A phenylalanine on a helix of the target, a bacterial DUF4265 domain-containing protein, sat among several side chains of a 125-residue nanobody. Substitutions in that nanobody were tried one at a time, each on the best design so far, the incumbent. All structures and binding outcomes here were computed, not measured.

The target: MEIVSFISIQDDPPDLILSFALWQADLDDIRSLILMRTPEYEVFLYESERGVRVSDEAWLNEEDHMLKKIEFDDDLVRIITNHHQFELDLRKVDKEEIEQAKNFLKKMNFDNCFEIQIR

The starting nanobody: EVQLVESGGGLVQPGGSLRLSCAASRFNISDYRMYWVRQAPGKGLEWVSEISPGSGYTKYPDSVKGRFTISRDNAKNTLYLQMNSLRPEDTAVYYCAALTYEERRGVLGTPRLYRGQGTLVTVSS

This is the structural model for those sequences.
Amino acid sequence: MEIVSFISIQDDPPDLILSFALWQADLDDIRSLILMRTPEYEVFLYESERGVRVSDEAWLNEEDHMLKKIEFDDDLVRIITNHHQFELDLRKVDKEEIEQAKNFLKKMNFDNCFEIQIR
Amino acid sequence: EVQLVESGGGLVQPGGSLRLSCAASRFNISDYRMYWVRQAPGKGLEWVSEISPGSGYTKYPDSVKGRFTISRDNAKNTLYLQMNSLRPEDTAVYYCAALTYEERRGVLGTPRLYRGQGTLVTVSS
Repeated sequence: MEIVSFISIQDDPPDLILSFALWQADLDDIRSLILMRTPEYEVFLYESERGVRVSDEAWLNEEDHMLKKIEFDDDLVRIITNHHQFELDLRKVDKEEIEQAKNFLKKMNFDNCFEIQIR
Repeated sequence: EVQLVESGGGLVQPGGSLRLSCAASRFNISDYRMYWVRQAPGKGLEWVSEISPGSGYTKYPDSVKGRFTISRDNAKNTLYLQMNSLRPEDTAVYYCAALTYEERRGVLGTPRLYRGQGTLVTVSS
């Protein structure tokens, strides 16, 4: 279970970026889990390359990690990729930030390329 | 800085042919997925051909398949589009483009498209 300090949203054309700042108590520092999509250029990508890319600063591999499902359940969010699952604790995140994140995820999901489940 | 310069456009009658060229500088086209894309007046960009890095694997949408042929000459660092059996609907500005994958905010694999200024093709009686 990873504790989220805050959520960052950047609508920065051509990119849509949502980040979870994960608290690392042993390092007294933040590790970023980043969801990124670049819709303008997706027509030039193979179908398997389209969608929301997921990147964790701790990862050392270069495999494509694509978002498949995100589930909000009270103060918990589960992020499921084609290769990995994250369980994130949102209790320290402002409720307004959580709602803004949900709305931004809906924007990233304009074509239903991943599943969003709320409660 | 990547530079792509298209040439070979012009006025042609329906059923005619044109050969477009794209000279690349400051990168080797053999290392990239390369495209020809076009933009008709008042329309968005449409992809019309793709060639893979190195191997020369090519792909076309149904609208041009069988009529257009993408190729490249790696020694000259030049991409080509042979357009045959041209139709009025093919009237557009044609761009040569390179697909790159960049690191942004620590995220690998961020797609970017680099293109030139284009060359105009007009198909009209």

With each chain numbered sequentially, that phenylalanine was F44. The nanobody's CDR1 loop and framework met it, while CDR3 also reached across the target's strands.

Round 1 made the substitution R112S, and the predicted outcome for binding was essentially no change. In CDR3, arginine had formed a salt bridge with target D15, whereas serine only grazed target Y41. Some other contacts lapsed, but binder T110 settled against D15, perhaps compensating. R112 stayed.

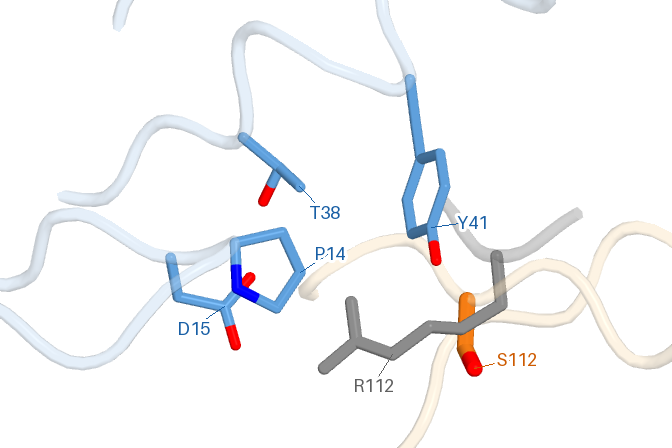
R112S near target D15 and Y41, with the old side chain gray, the new one orange and target residues blue. The close-ups each come from a single predicted structure, whose polar contacts are dashed; the text follows the consensus of the predictions, so the two can differ.

Following Y101D in round 2, predicted binding was sharply reduced. The CDR3 tyrosine had rested on target L45 and hydrogen-bonded to target E49. The variant could not be placed reliably, plausibly because aspartate removed the ring and brought a negative charge near E49.

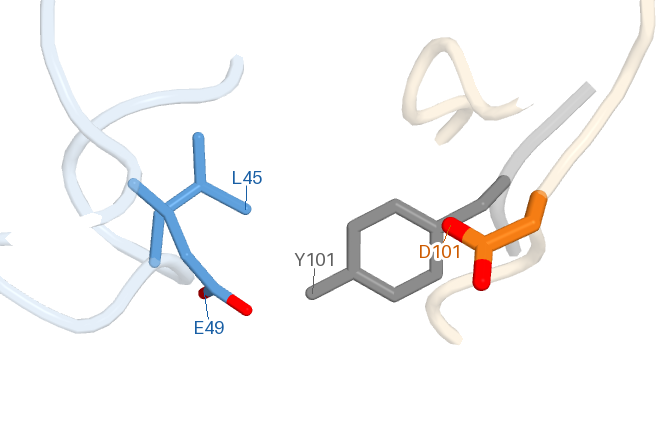
Y101D beside target L45 and E49.

My read on the prediction for round 3, R33W: probably a large loss in affinity. This CDR1 arginine had engaged the target through a hydrogen bond to the F44 backbone, packing against Y46 and a salt bridge with E49. Tryptophan, bulky and unable to pair charges, yielded no dependable pose.

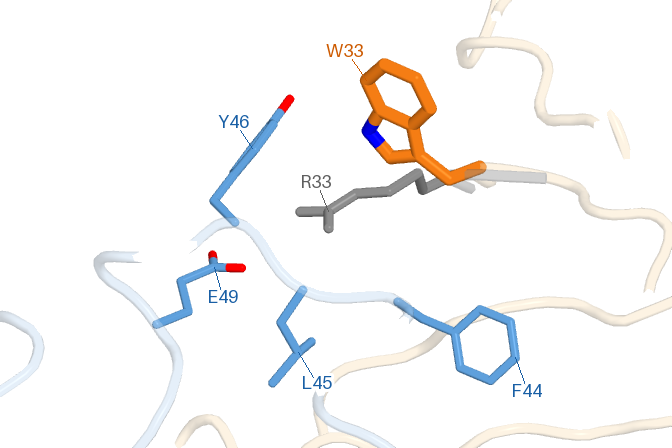
R33W beside target F44, Y46 and E49.

Round 4's Y101W variant looked like a better binder than the incumbent in the model. Tryptophan kept the contact with target L45 and lay against target E49 instead of hydrogen-bonding to it. Its broader ring may have outweighed the contacts with target F44 that binder R33 and L99 lost. W101 was carried forward.

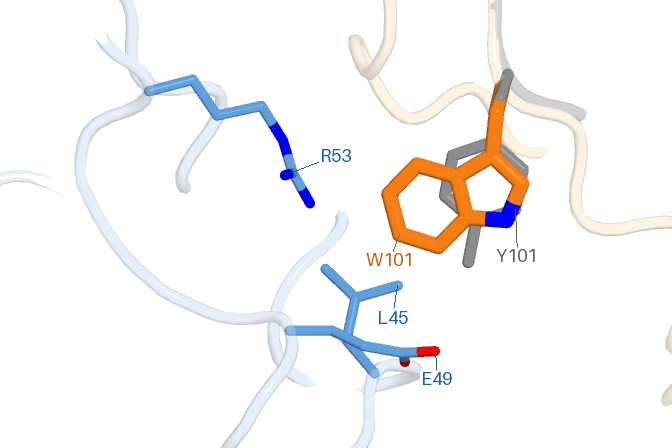
Y101W with target L45, E49 and R53.

Following L108H in round 5, the modelled complex was about equally stable. The CDR3 leucine had only brushed target E62, and histidine sat more fully against it. Binder R33 and R105 also gained contacts, without evident benefit, so L108 remained.

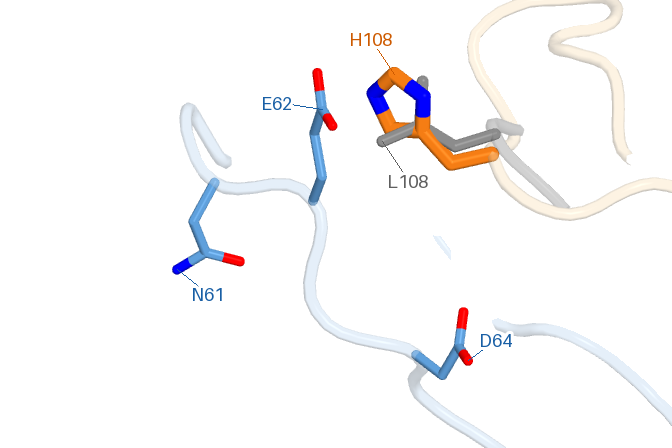
L108H near target N61, E62 and D64.

Round 6 introduced E50S, and the computed outcome was a steep decline in binding. The CDR2 glutamate had leaned on target Y46 and hydrogen-bonded to it. Serine was probably too short to do likewise, though there was no trustworthy pose to check.

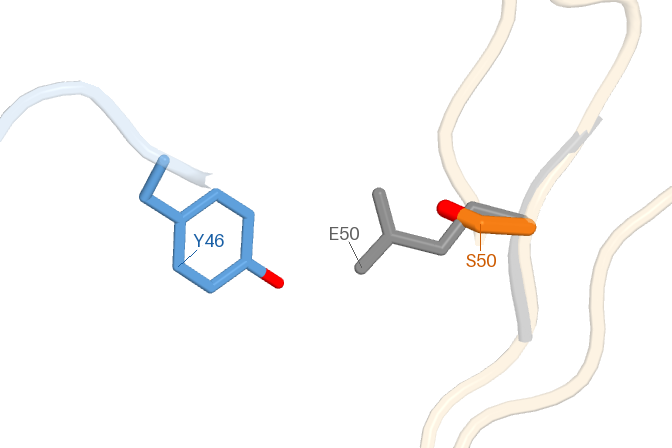
E50S near target Y46, with the variant laid onto the earlier design's pose.

Following R112L in round 7, predicted binding was reduced. Like serine earlier, leucine gave up the salt bridge with target D15 and scarcely reached target Y41. Since serine had been tolerated, albeit in an earlier incumbent, the lost bridge alone did not explain this result.

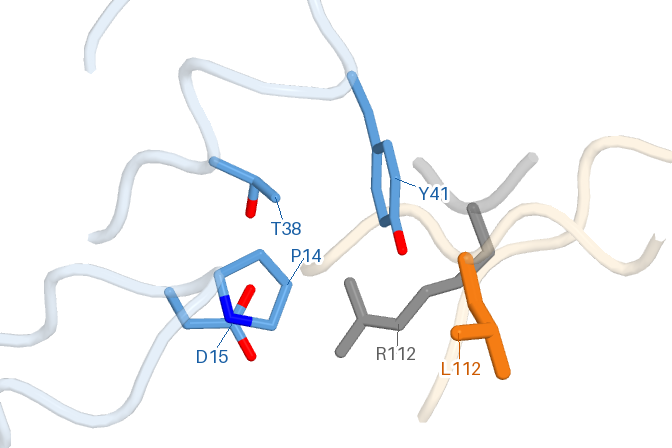
R112L near target D15 and Y41.

For round 8, T110L, I read the prediction as a probable gain in affinity. The CDR3 threonine had touched target M36, and leucine reached both M36 and target D15. A longer nonpolar side chain presumably covered the surface around the methionine better. L110 joined the incumbent.

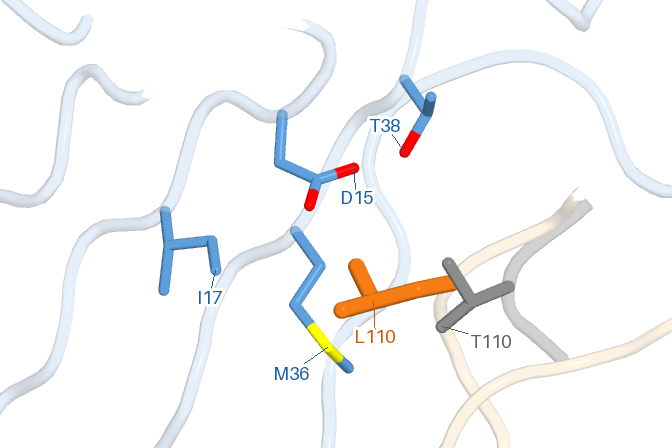
T110L with target D15, I17, M36 and T38.

The R33N variant of round 9 looked like a far worse binder than the incumbent in the model. Asparagine held no consistent contact where arginine had met target Y46 and E49, and binder W101 also slipped off E49. Together with R33W, this suggested a need for arginine's reach and charge.

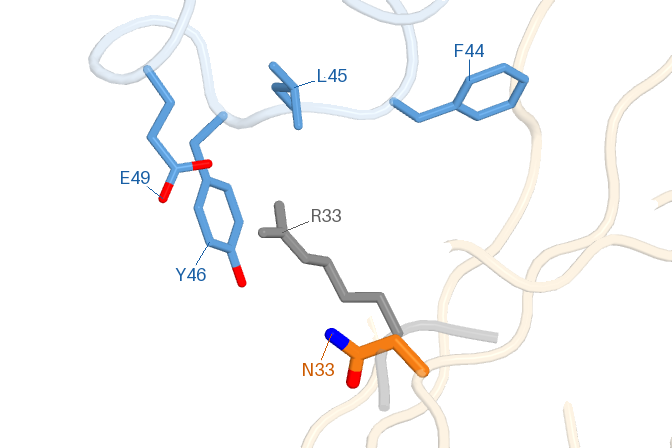
R33N beside target F44, Y46 and E49.

Following R104F in round 10, the complex was predicted to be more stable. This CDR3 arginine had begun with salt bridges to target D12 and D15, but by now had no lasting partner. Phenylalanine lay across target Q10, I17 and I34, where the isoleucines likely suited a nonpolar ring. Binder R105 gained a hydrogen bond to target S32, while binder W101 left target E49. F104 was kept.

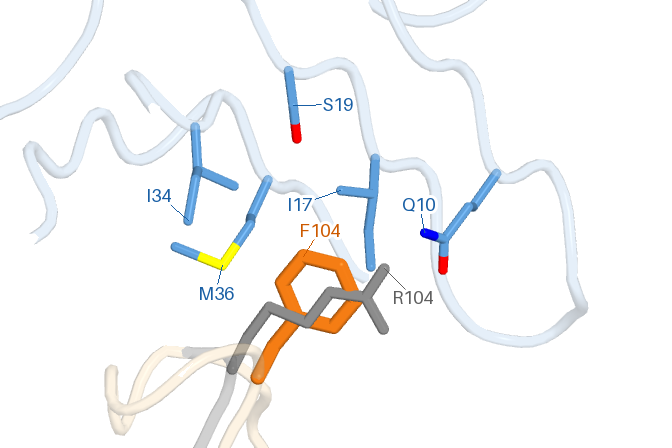
R104F with target Q10, I17 and I34.

Round 11 brought V107T, and the expected outcome for binding was no real change. Threonine, close to valine in shape, preserved this CDR3 position's contact with target S55 and added one with target M36. The incumbent retained valine.

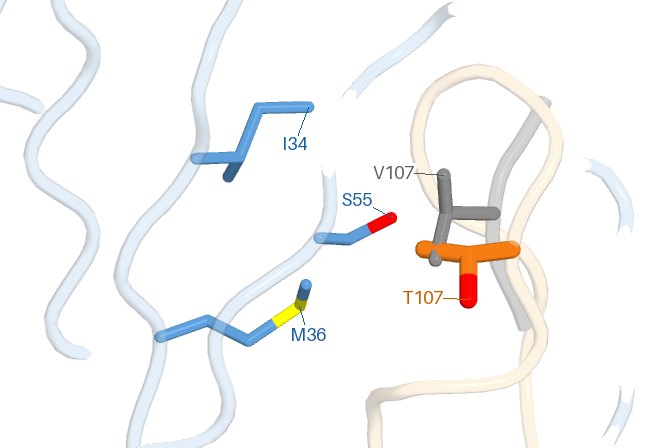
V107T near target I34, M36 and S55.

Following Y35G in round 12, computed binding was reduced. The CDR1 tyrosine had both pressed against target F44 and hydrogen-bonded to its backbone, while glycine hardly reached it. Added contacts from binder R33 and W47 apparently could not replace the tyrosine.

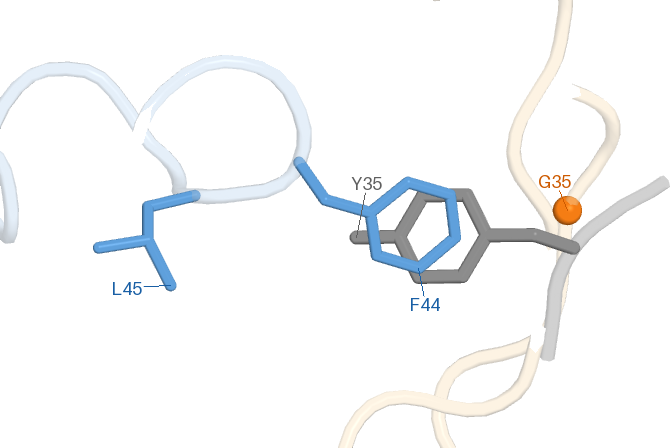
Y35G beside target F44 and L45.

My read on the model for round 13, L110P: probably a loss in affinity. Leucine by then spanned target D15, I17 and M36, and proline kept only D15. Uncovering those nonpolar residues seemed to cost more than binder R33 and W101 regained elsewhere.

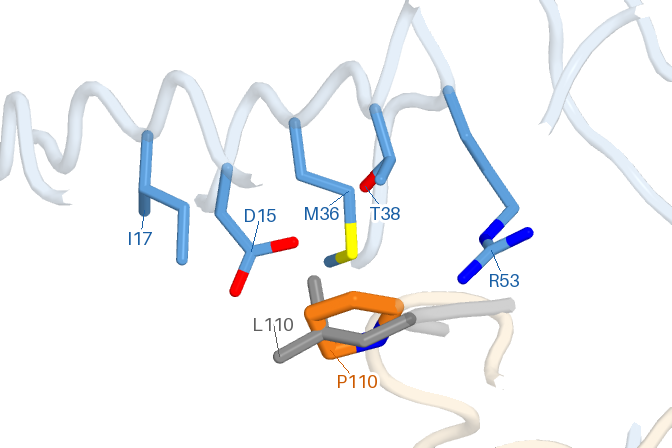
L110P with target D15, I17 and M36.

Round 14's L99V variant looked, as modelled, like a worse binder than the incumbent. This CDR3 position traded contact with target L45 for contact with target F44. Leucine's longer reach to L45 may have mattered more, even though binder R33 recovered its hydrogen bond to the F44 backbone.

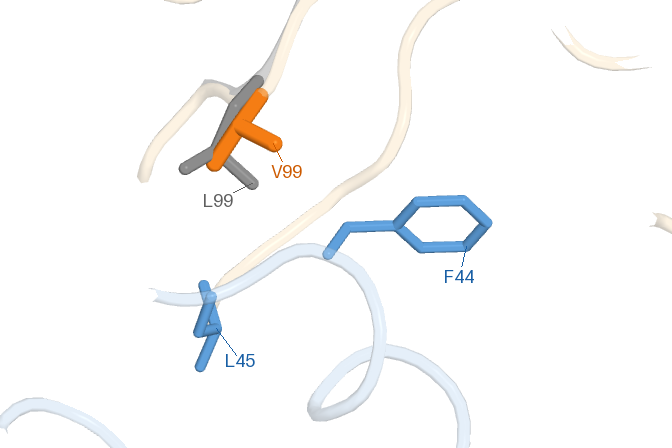
L99V beside target F44 and L45.

Following Y35Q in round 15, the predicted complex was less stable. Glutamine preserved the hydrogen bond to target F44's backbone but lost the packing. The nanobody's own L45 met F44, and its E50 bonded to target Y46 again. As with glycine, the missing aromatic ring was the likely cost.

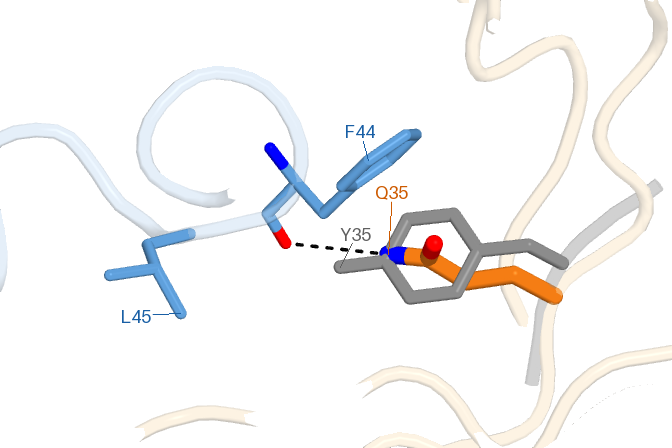
Y35Q beside target F44 and L45.

Round 16 made the substitution P111D, and the predicted outcome was a severe decline in binding. The CDR3 proline had nestled among target T38, Y41 and L45. No reliable pose emerged with aspartate, which may have loosened the loop and put a charge into a largely nonpolar spot.

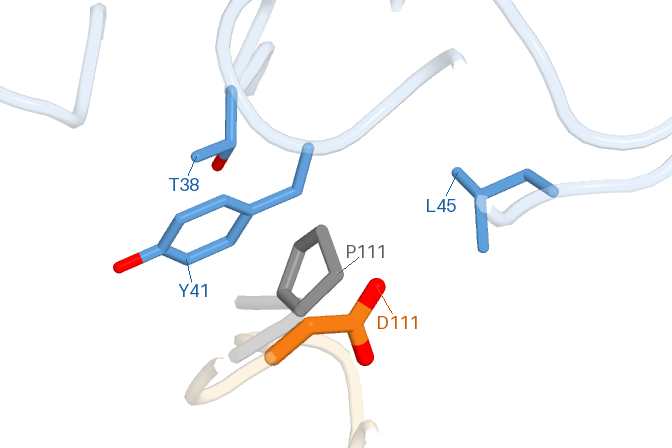
P111D with target T38, Y41 and L45.

The best design overall was Y101W+T110L+R104F, predicted to bind far better than the start, with a confidently modelled interface.

Its sequence: EVQLVESGGGLVQPGGSLRLSCAASRFNISDYRMYWVRQAPGKGLEWVSEISPGSGYTKYPDSVKGRFTISRDNAKNTLYLQMNSLRPEDTAVYYCAALTWEEFRGVLGLPRLYRGQGTLVTVSS

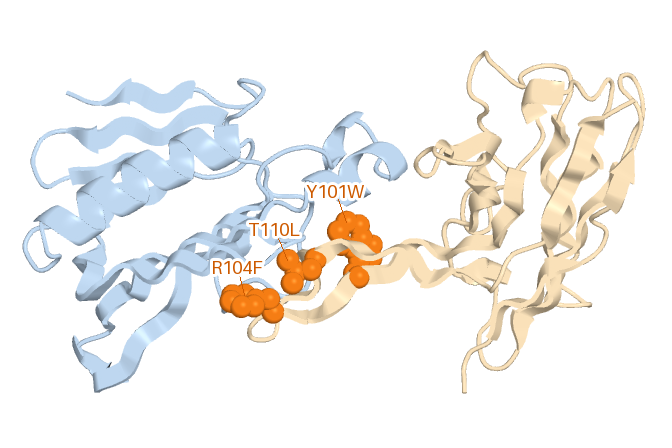
The whole final complex, with the target pale blue, the binder pale orange and the side chains of Y101W+T110L+R104F as orange spheres.

Around target Y41, F44 and L45, the predictions favored close nonpolar cover: on the binder, tyrosine at 35 for both ring and hydrogen bond, leucine at 99, a large aromatic at 101 and proline at 111, supported by the untested V37, W47 and L113. Over the strands bearing target I17, I34 and M36, they favored substantial hydrophobic side chains, phenylalanine at binder 104 and leucine at 110. Near target Y46 and E49, they preferred long charged ones, arginine at binder 33 and glutamate at 50, although the glutamate's contact was absent from the final model.

Binder positions 107 and 108 tolerated the substitutions tried, and 112 accepted serine but not leucine. What the predictions argued against was aspartate at binder 101 or 111, replacing R33, and shortening the side chains at 35, 50, 99 or 110.